A phenylalanine in a loop of the target, a CHC2-type zinc finger domain-containing protein from Alphaproteobacteria, is the landmark of this site. Nearby are a short strand surface and several basic side chains. The binder is a 112-residue nanobody, numbered sequentially rather than by an antibody scheme. All structures and outcomes here are computed, not measured.

Target: MTNPAETLKRSLSPERYYTKTLKGCFGKPTRQGWHMWEGLCPFHADTRPGSFVVNKATGAFKCFSCGEQGGDIITFHMKANHVGFLGALKELKGGL

Starting nanobody: EVQLVESGGGLVQAGGSLRLSCVASGITGEMHLMAWYRQPPGNERDWVATILDDTPRYADSVKGRFTVSRDNAKNTLYLQMNSLEPEDTATYYCWDFEDDIWGQGTLVTVSS

The predicted pose of the binder on its target:
């Protein structure tokens, strides 16, 4: 039986998710698929772009200012919306 | 393997300036995203600045006083620190984000 989280991650587009979920857009890429987010960090009272990066391929994220990070959009969704893992899976499936 | 070495730290009076250097060696790919962090005595590391290619970003506490630049021919990242305050006292580290490599740090002490 396929792991539900792994199945969901394969069907999700981090590019679409972040474009839909956050104000702003993907900025300059790096060698390993990281992009500066041309918008604010969602995890602290941020005032200007430049502290938050996302990986377009993996969905990983990091804020240099507040230190929030994670390895995929499931983790992002959990932290940004204050929901548990199963709740995040349900919401991500519902929003596809 | 990438190695980073910071230098240029020292003792300076409040209002003074220092320029820190971070020299990279063992480079296997382009180092697009570099950062400066600092660790005040007895505290956690705090973000100071990042630079993505030629575009820097700064923590609010240092904006207008610190400038990040790089010299790609020398594989060196710089932090120009002006109008230093005692609160800037810390060990300063450079970080290669994509390779997750830190330097060993250089101590900056700002006296009042």
């Amino acid at each position: 039986m396929t792991n539900p989280a792994e199945t969901l991650k394969r069907s999700l587009s981090p590019e679409r998710y972040y474009t839909k979920t956050l104000k702003g857009c993907f900025g300059k890429p790096t060698r390993q698929g990281w992009h500066m987010w041309e918008g604010l960090c969602p995890f602290h009272a941020d005032t200007r772009p430049g502290s938050f990066v996302v990986n377009k391929a993996t969905g990983a994220f990091k804020c240099f200012s507040c230190g929030e990070q994670g390895g995929d959009i499931i983790t992002f969704h959990m932290k940004a919306n204050h929901v548990g893992f199963l709740g995040a899976l349900k919401e991500l499936k519902g929003g596809l | 393997e990438v190695q980073l070495v910071e230098s240029g730290g020292g003792l300076v009076q409040a209002g003074g300036s220092l320029r820190l250097s971070c020299v990279a060696s063992g480079i296997t790919g382009e180092m697009h995203l570099m950062a400066w962090y600092r660790q005040p005595p007895g505290n956690e590391r705090d973000w100071v600045a990042t630079i993505l290619d030629d575009t820097p970003r700064y923590a609010d506490s240092v904006k207008g006083r610190f400038t990040v630049s790089r010299d790609n021919a020398k594989n060196t990242l710089y932090l120009q620190m002006n109008s230093l305050e005692p609160e800037d006292t810390a060990t300063y580290y450079c970080w290669d984000f994509e390779d997750d490599i830190w330097g060993q740090g250089t101590l900056v002490t700002v006296s009042s």

In the starting baseline, the binder's Leu33, Trp47, Thr50, Trp95 and Phe97 surround target Phe64. Binder Glu98 hydrogen-bonds to the target's Thr30–Gln32 turn, while binder Asp99 and Asp60 pair with target Arg31 and Arg48, respectively.

## Variant 1

L52D/F97H/E98D ranks far worse, with no reliable pose. In the baseline, CDR2's Leu52 rests on target Lys28, and CDR3's Phe97 covers target Trp34, Val53 and Phe64. Making both polar may weaken that packing, though Glu98 is shortened at the same time.

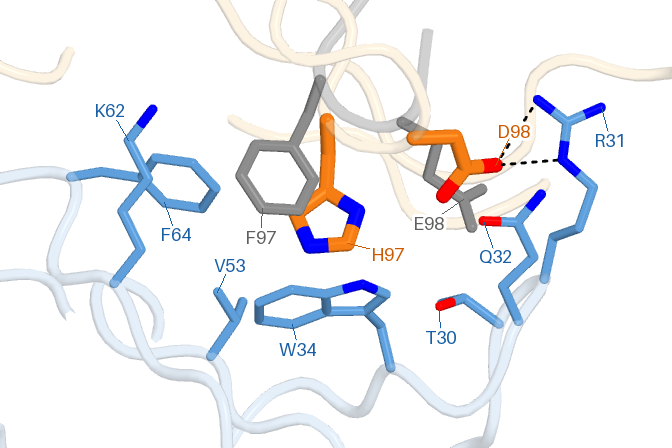
E98D and F97H near target Thr30, Arg31, Trp34 and Phe64, with old side chains gray, new ones orange and target residues blue. Here and below, any dashes link polar atoms that lie close in one sampled model; a bond that most other predictions lack is treated as absent in the text.

## Variant 2

T50A/L52V also ranks far worse, leaving the placement uncertain. Both substitutions shrink CDR2 side chains, which may then fall short of target Phe64 and Lys28.

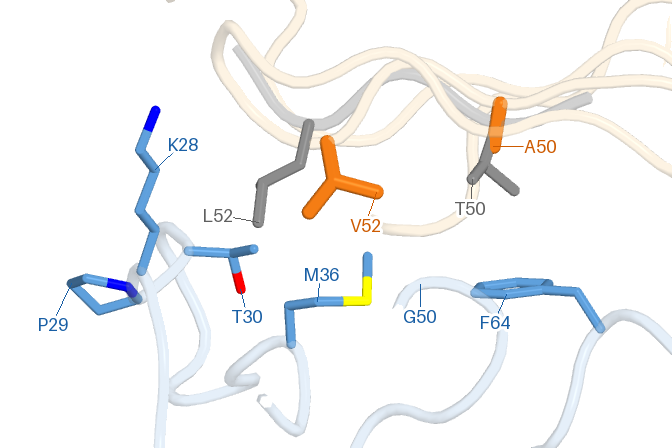
T50A and L52V laid onto the baseline pose, near target Lys28, Met36 and Phe64.

## Variant 3

With R57I/F97K, the ranking is much worse and no dependable complex emerges. Isoleucine cannot make the hydrogen bond from CDR2's Arg57 to the backbone of target Pro49. Lysine brings a charge to Phe97's hydrophobic patch, plausibly a costly mismatch.

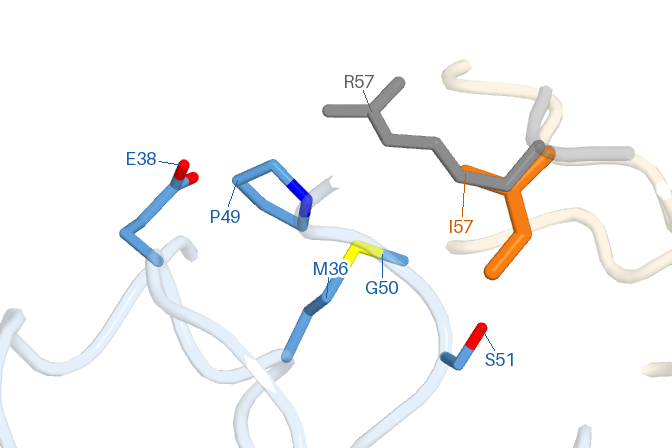
R57I beside target Pro49, Gly50 and Ser51.

## Variant 4

R57M/D99Y ranks far below the baseline. The new side chains can supply neither the bond to target Pro49 nor CDR3's salt bridge to target Arg31. Without a trustworthy pose, it is unclear whether either loss is responsible.

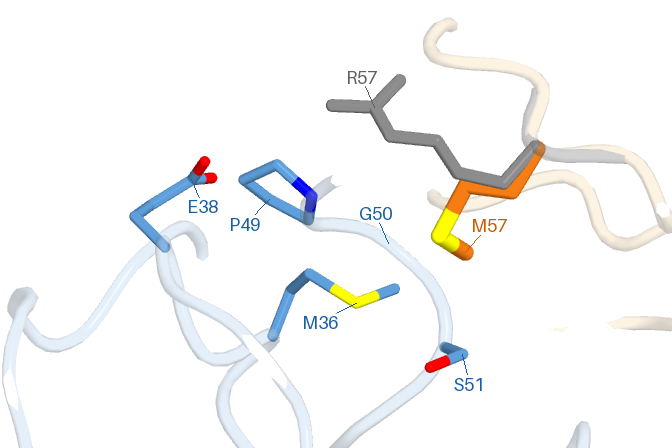
R57M laid onto the baseline pose, near target Pro49 and Gly50.

## Variant 5

G29S/E30D/E98D ranks much worse and has no settled pose. In CDR1, Gly29 only grazes target Arg31 and Glu30 binds it through the backbone, while Glu98 grips the same turn from CDR3. These contacts don't single out a cause.

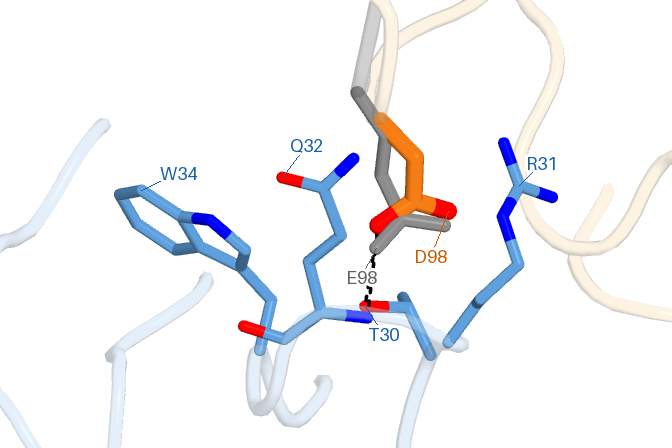
E98D at target Thr30, Arg31 and Gln32.

## Variant 6

For T55I/F97H, the ranking is again far worse, with docking unresolved. CDR2's Thr55 hardly reaches target Lys28, so suspicion falls on the polar histidine facing target Trp34 and Phe64, although it is not tested alone.

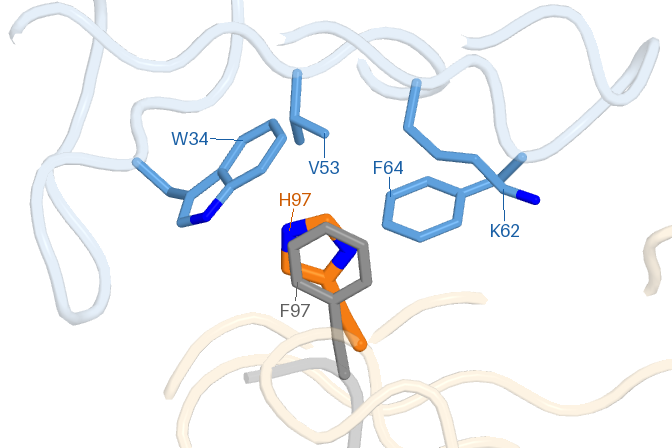
F97H near target Trp34, Val53 and Phe64.

## Variant 7

L33P/F97Y/D99L ranks far worse, giving no credible pose. Proline replaces a CDR1 contact with target Phe64 and may distort the backbone. Tyrosine adds a hydroxyl at the hydrophobic patch, and leucine cannot pair with target Arg31.

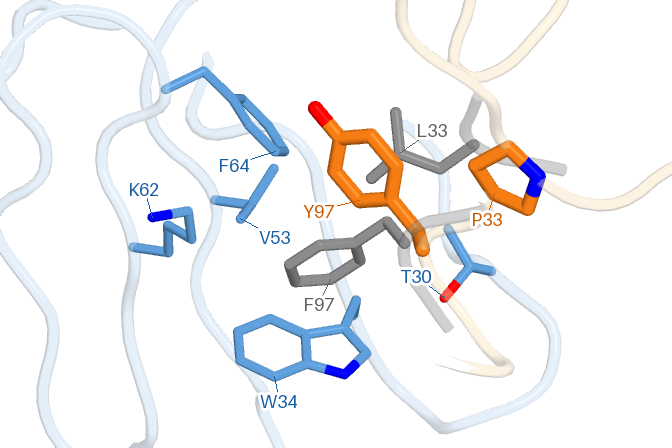
L33P and F97Y laid onto the baseline pose, near target Trp34, Val53 and Phe64.

## Variant 8

E30K/Y58F ranks about level with the baseline and is not kept. Binder position 30 still bonds to target Arg31 through its backbone, which probably explains why a charge reversal is tolerated. CDR2 position 58 has no stable contact either way, and framework Trp47 loses target Ser51.

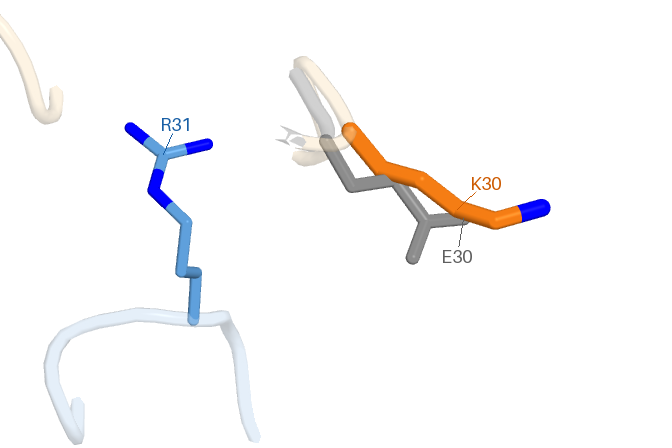
E30K next to target Arg31.

## Variant 9

H32I/E98S falls to a far worse rank, with no reliable placement. CDR1's His32 had packed against target Thr30 and Arg31. Serine is uncharged and probably too short to reproduce Glu98's hydrogen bonds along that turn.

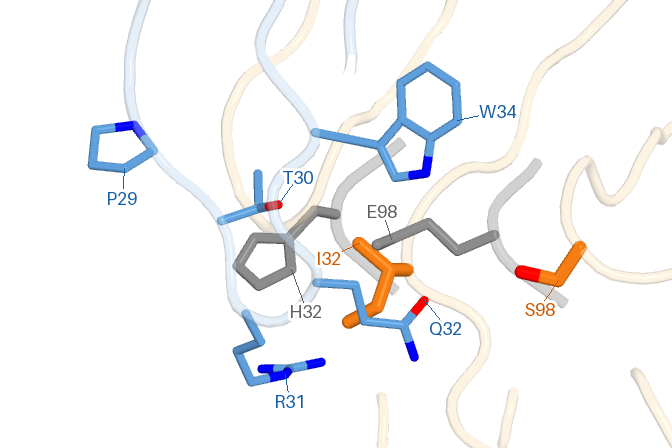
H32I and E98S around target Thr30, Arg31 and Gln32.

## Variant 10

E30M/T50I/F97Y ranks much worse, and its pose is uncertain. Since binder position 30 has tolerated lysine, the likelier trouble is the added bulk at binder positions 50 and 97, both against target Phe64.

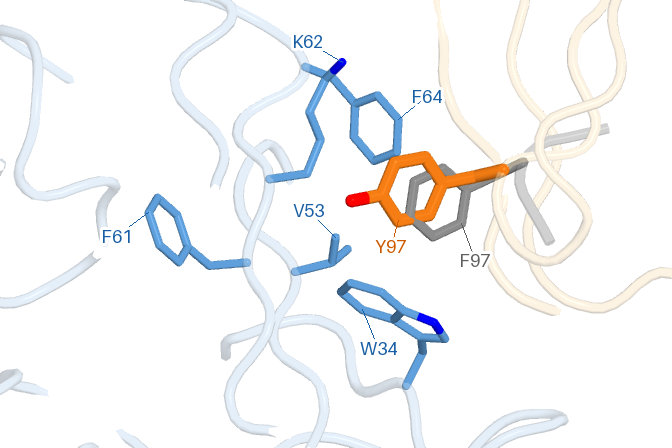
F97Y near target Trp34, Val53 and Phe64.

## Variant 11

L33H/D99G yields a far worse ranking and no convincing complex. Histidine puts a polar ring where leucine met target Phe64. Glycine removes the salt bridge to target Arg31 and may loosen CDR3.

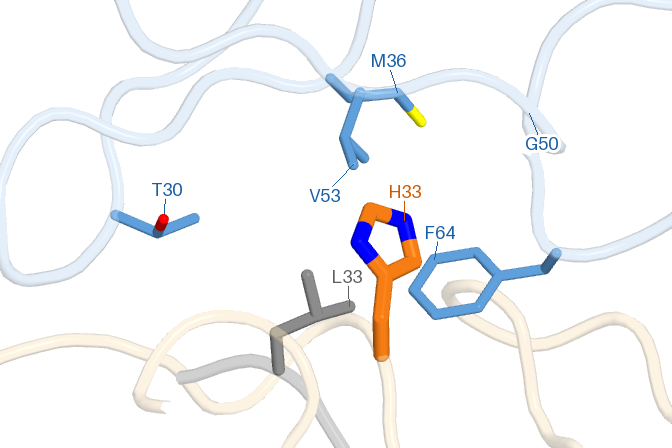
L33H near target Met36, Val53 and Phe64.

## Variant 12

M31L/F97L/E98D ranks better and becomes the baseline. CDR1's Leu31 now brushes target Arg31. Leu97 keeps target Trp34 but gives up Val53 and Phe64, and binder Trp47 loses target Ser51. Asp98 retains the hydrogen bonds to target Thr30 and the backbone of Arg31 and Gln32.

The contact losses make the gain hard to explain. Still, position 97 evidently needs no aromatic ring, and E98D, also present in variants 1 and 5, is acceptable in this combination.

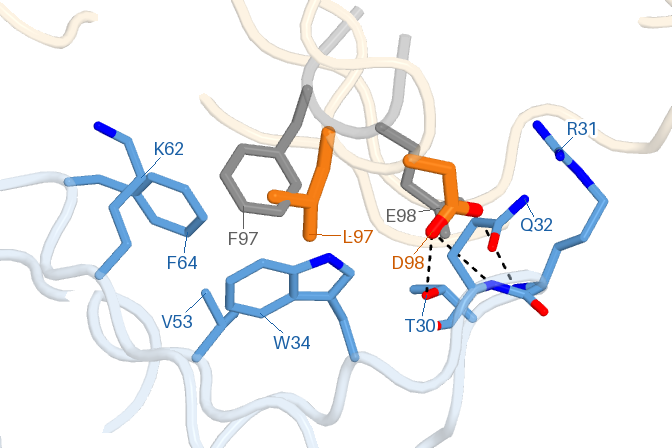
F97L and E98D near target Thr30, Arg31, Gln32 and Trp34.

## Variant 13

G29F/R57V ranks better still, and both substitutions carry forward. Phe29 makes no lasting contact. Val57 keeps the packing on target Gly50 and drops the bond to Pro49, but also removes a positive charge close to target Arg48. Relieving that repulsion may help, though isoleucine and methionine here, paired with other substitutions, fared badly.

Elsewhere, binder Leu31 gains a backbone hydrogen bond to target Arg31 as Glu30 loses its own. Binder Leu52 reaches target Thr30, and binder Asp53 pairs with target Lys28. Binder His32 and Asp98 lose some packing on the turn.

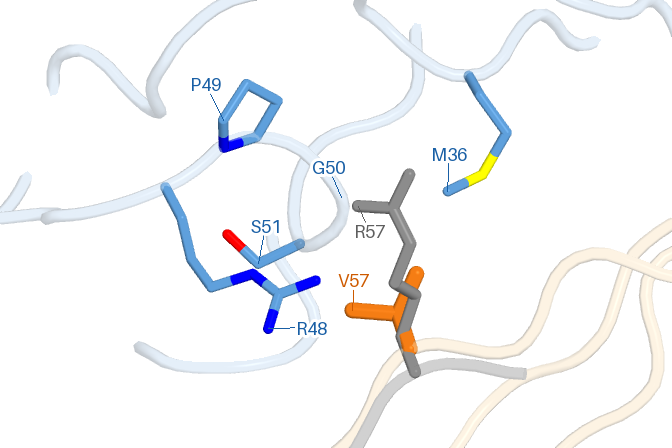
R57V beside target Arg48, Pro49 and Gly50.

## Variant 14

L52Y/D53Q/D98E ranks far worse. Tyr52 adds packing and a hydrogen bond at target Pro29, but Gln53 scarcely reaches target Lys28. That lysine loses its salt bridges to binder Asp53 and Asp54 and its hydrogen bond to binder Thr55. Glu98 also misses the backbone of target Arg31. The lost polar contacts seem to outweigh what tyrosine adds.

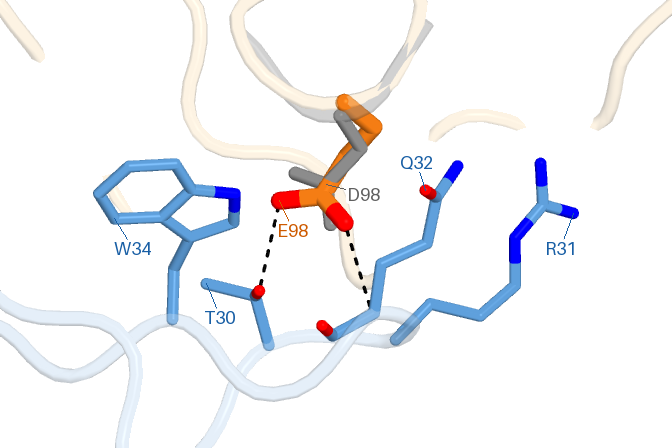
D98E at target Thr30, Arg31 and Gln32.

## Variant 15

W95Y/D99E earns a better rank and is the new baseline. CDR3's Tyr95 gives up tryptophan's packing on target Lys62 and Phe64, while framework Tyr37 now meets Phe64, perhaps because the smaller ring leaves room. Asp99 no longer had a steady partner, and Glu99 just grazes target Gln32. Binder Glu30 regains its backbone bond to target Arg31. Neither substitution can be credited alone.

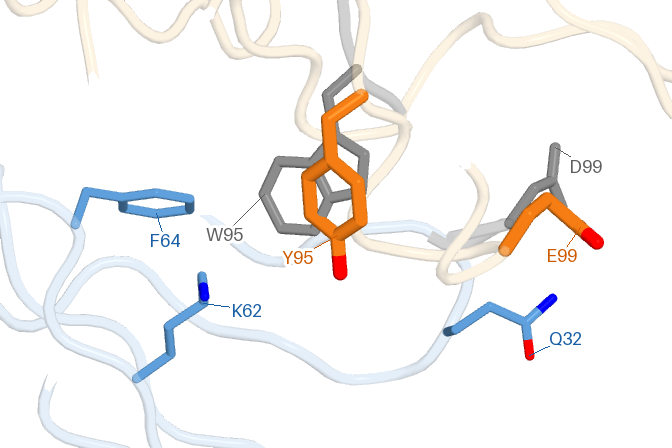
W95Y and D99E near target Gln32, Lys62 and Phe64.

## Variant 16

E30D/T55V leaves the ranking essentially unchanged, so the baseline stays. Asp30 trades a backbone bond for a salt bridge with target Arg31. Val55 lacks the hydroxyl that bonded to target Lys28, and binder Tyr37 loses target Phe64. The gain and losses may cancel.

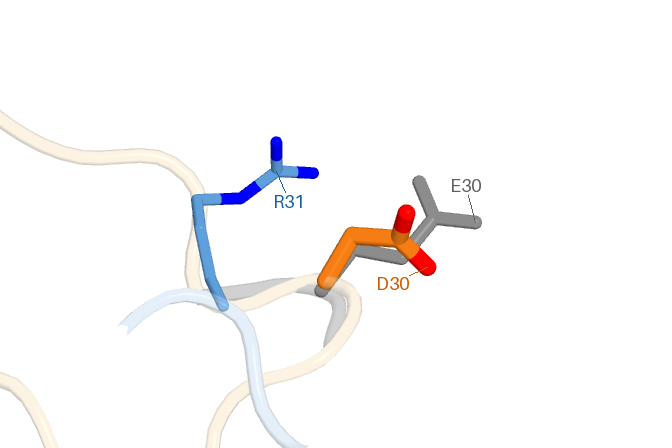
E30D next to target Arg31.

## Variant 17

L52I/Y58P/L97I ranks much worse. Ile52 keeps target Thr30 and Met36 but loses Lys28. Pro58 gains a backbone hydrogen bond to target Arg48, and Ile97 meets target Trp34 and Phe64, as Leu97 does in this baseline. Such modest shifts don't account for the drop, though proline or the β-branched isoleucines may strain the loops.

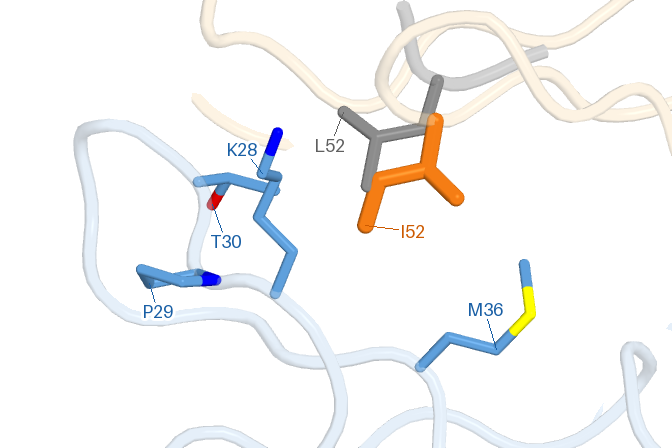
L52I among target Lys28, Thr30 and Met36.

## What the predictions favor

The best design is variant 15, carrying G29F/M31L/R57V/W95Y/F97L/E98D/D99E. It ranks far better than the start, and its interface is predicted with confidence.

Final nanobody: EVQLVESGGGLVQAGGSLRLSCVASGITFELHLMAWYRQPPGNERDWVATILDDTPVYADSVKGRFTVSRDNAKNTLYLQMNSLEPEDTATYYCYDLDEDIWGQGTLVTVSS

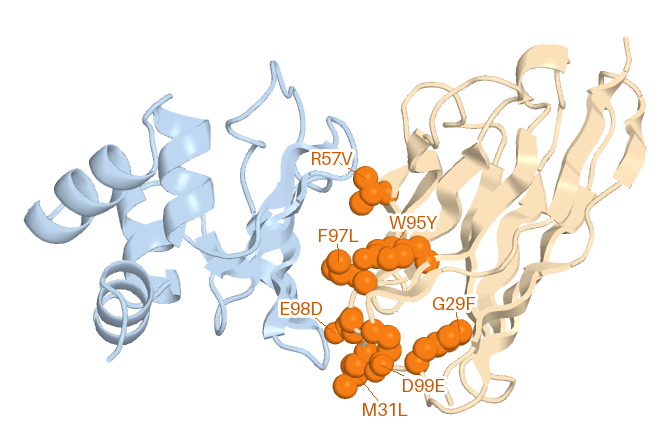
The final complex, with the target pale blue, the binder pale orange and side chains that differ from the start as orange spheres.

Because substitutions always came in groups, these preferences are inferences. The predictions favor a largely hydrophobic collar around target Phe64, formed by binder Leu33, Tyr37, Trp47, Thr50 and Leu97, with Leu97 also covering target Trp34. At the target's Thr30–Gln32 turn, they favor a short acid at binder position 98, backed by CDR1 backbone bonds that leave the side chain at position 30 fairly free.

Target Lys28 is best served by binder Leu52 for packing, with CDR2 aspartates and Thr55 as polar partners. Near target Arg48, the predictions favor binder Asp60 for the salt bridge and a small neutral valine at position 57.

Avoid polar or charged replacements at binder position 97, replacing Leu33 or Leu52, and stripping the acids from around target Lys28. Every variant that does so ranks far worse, even when it makes a new hydrogen bond.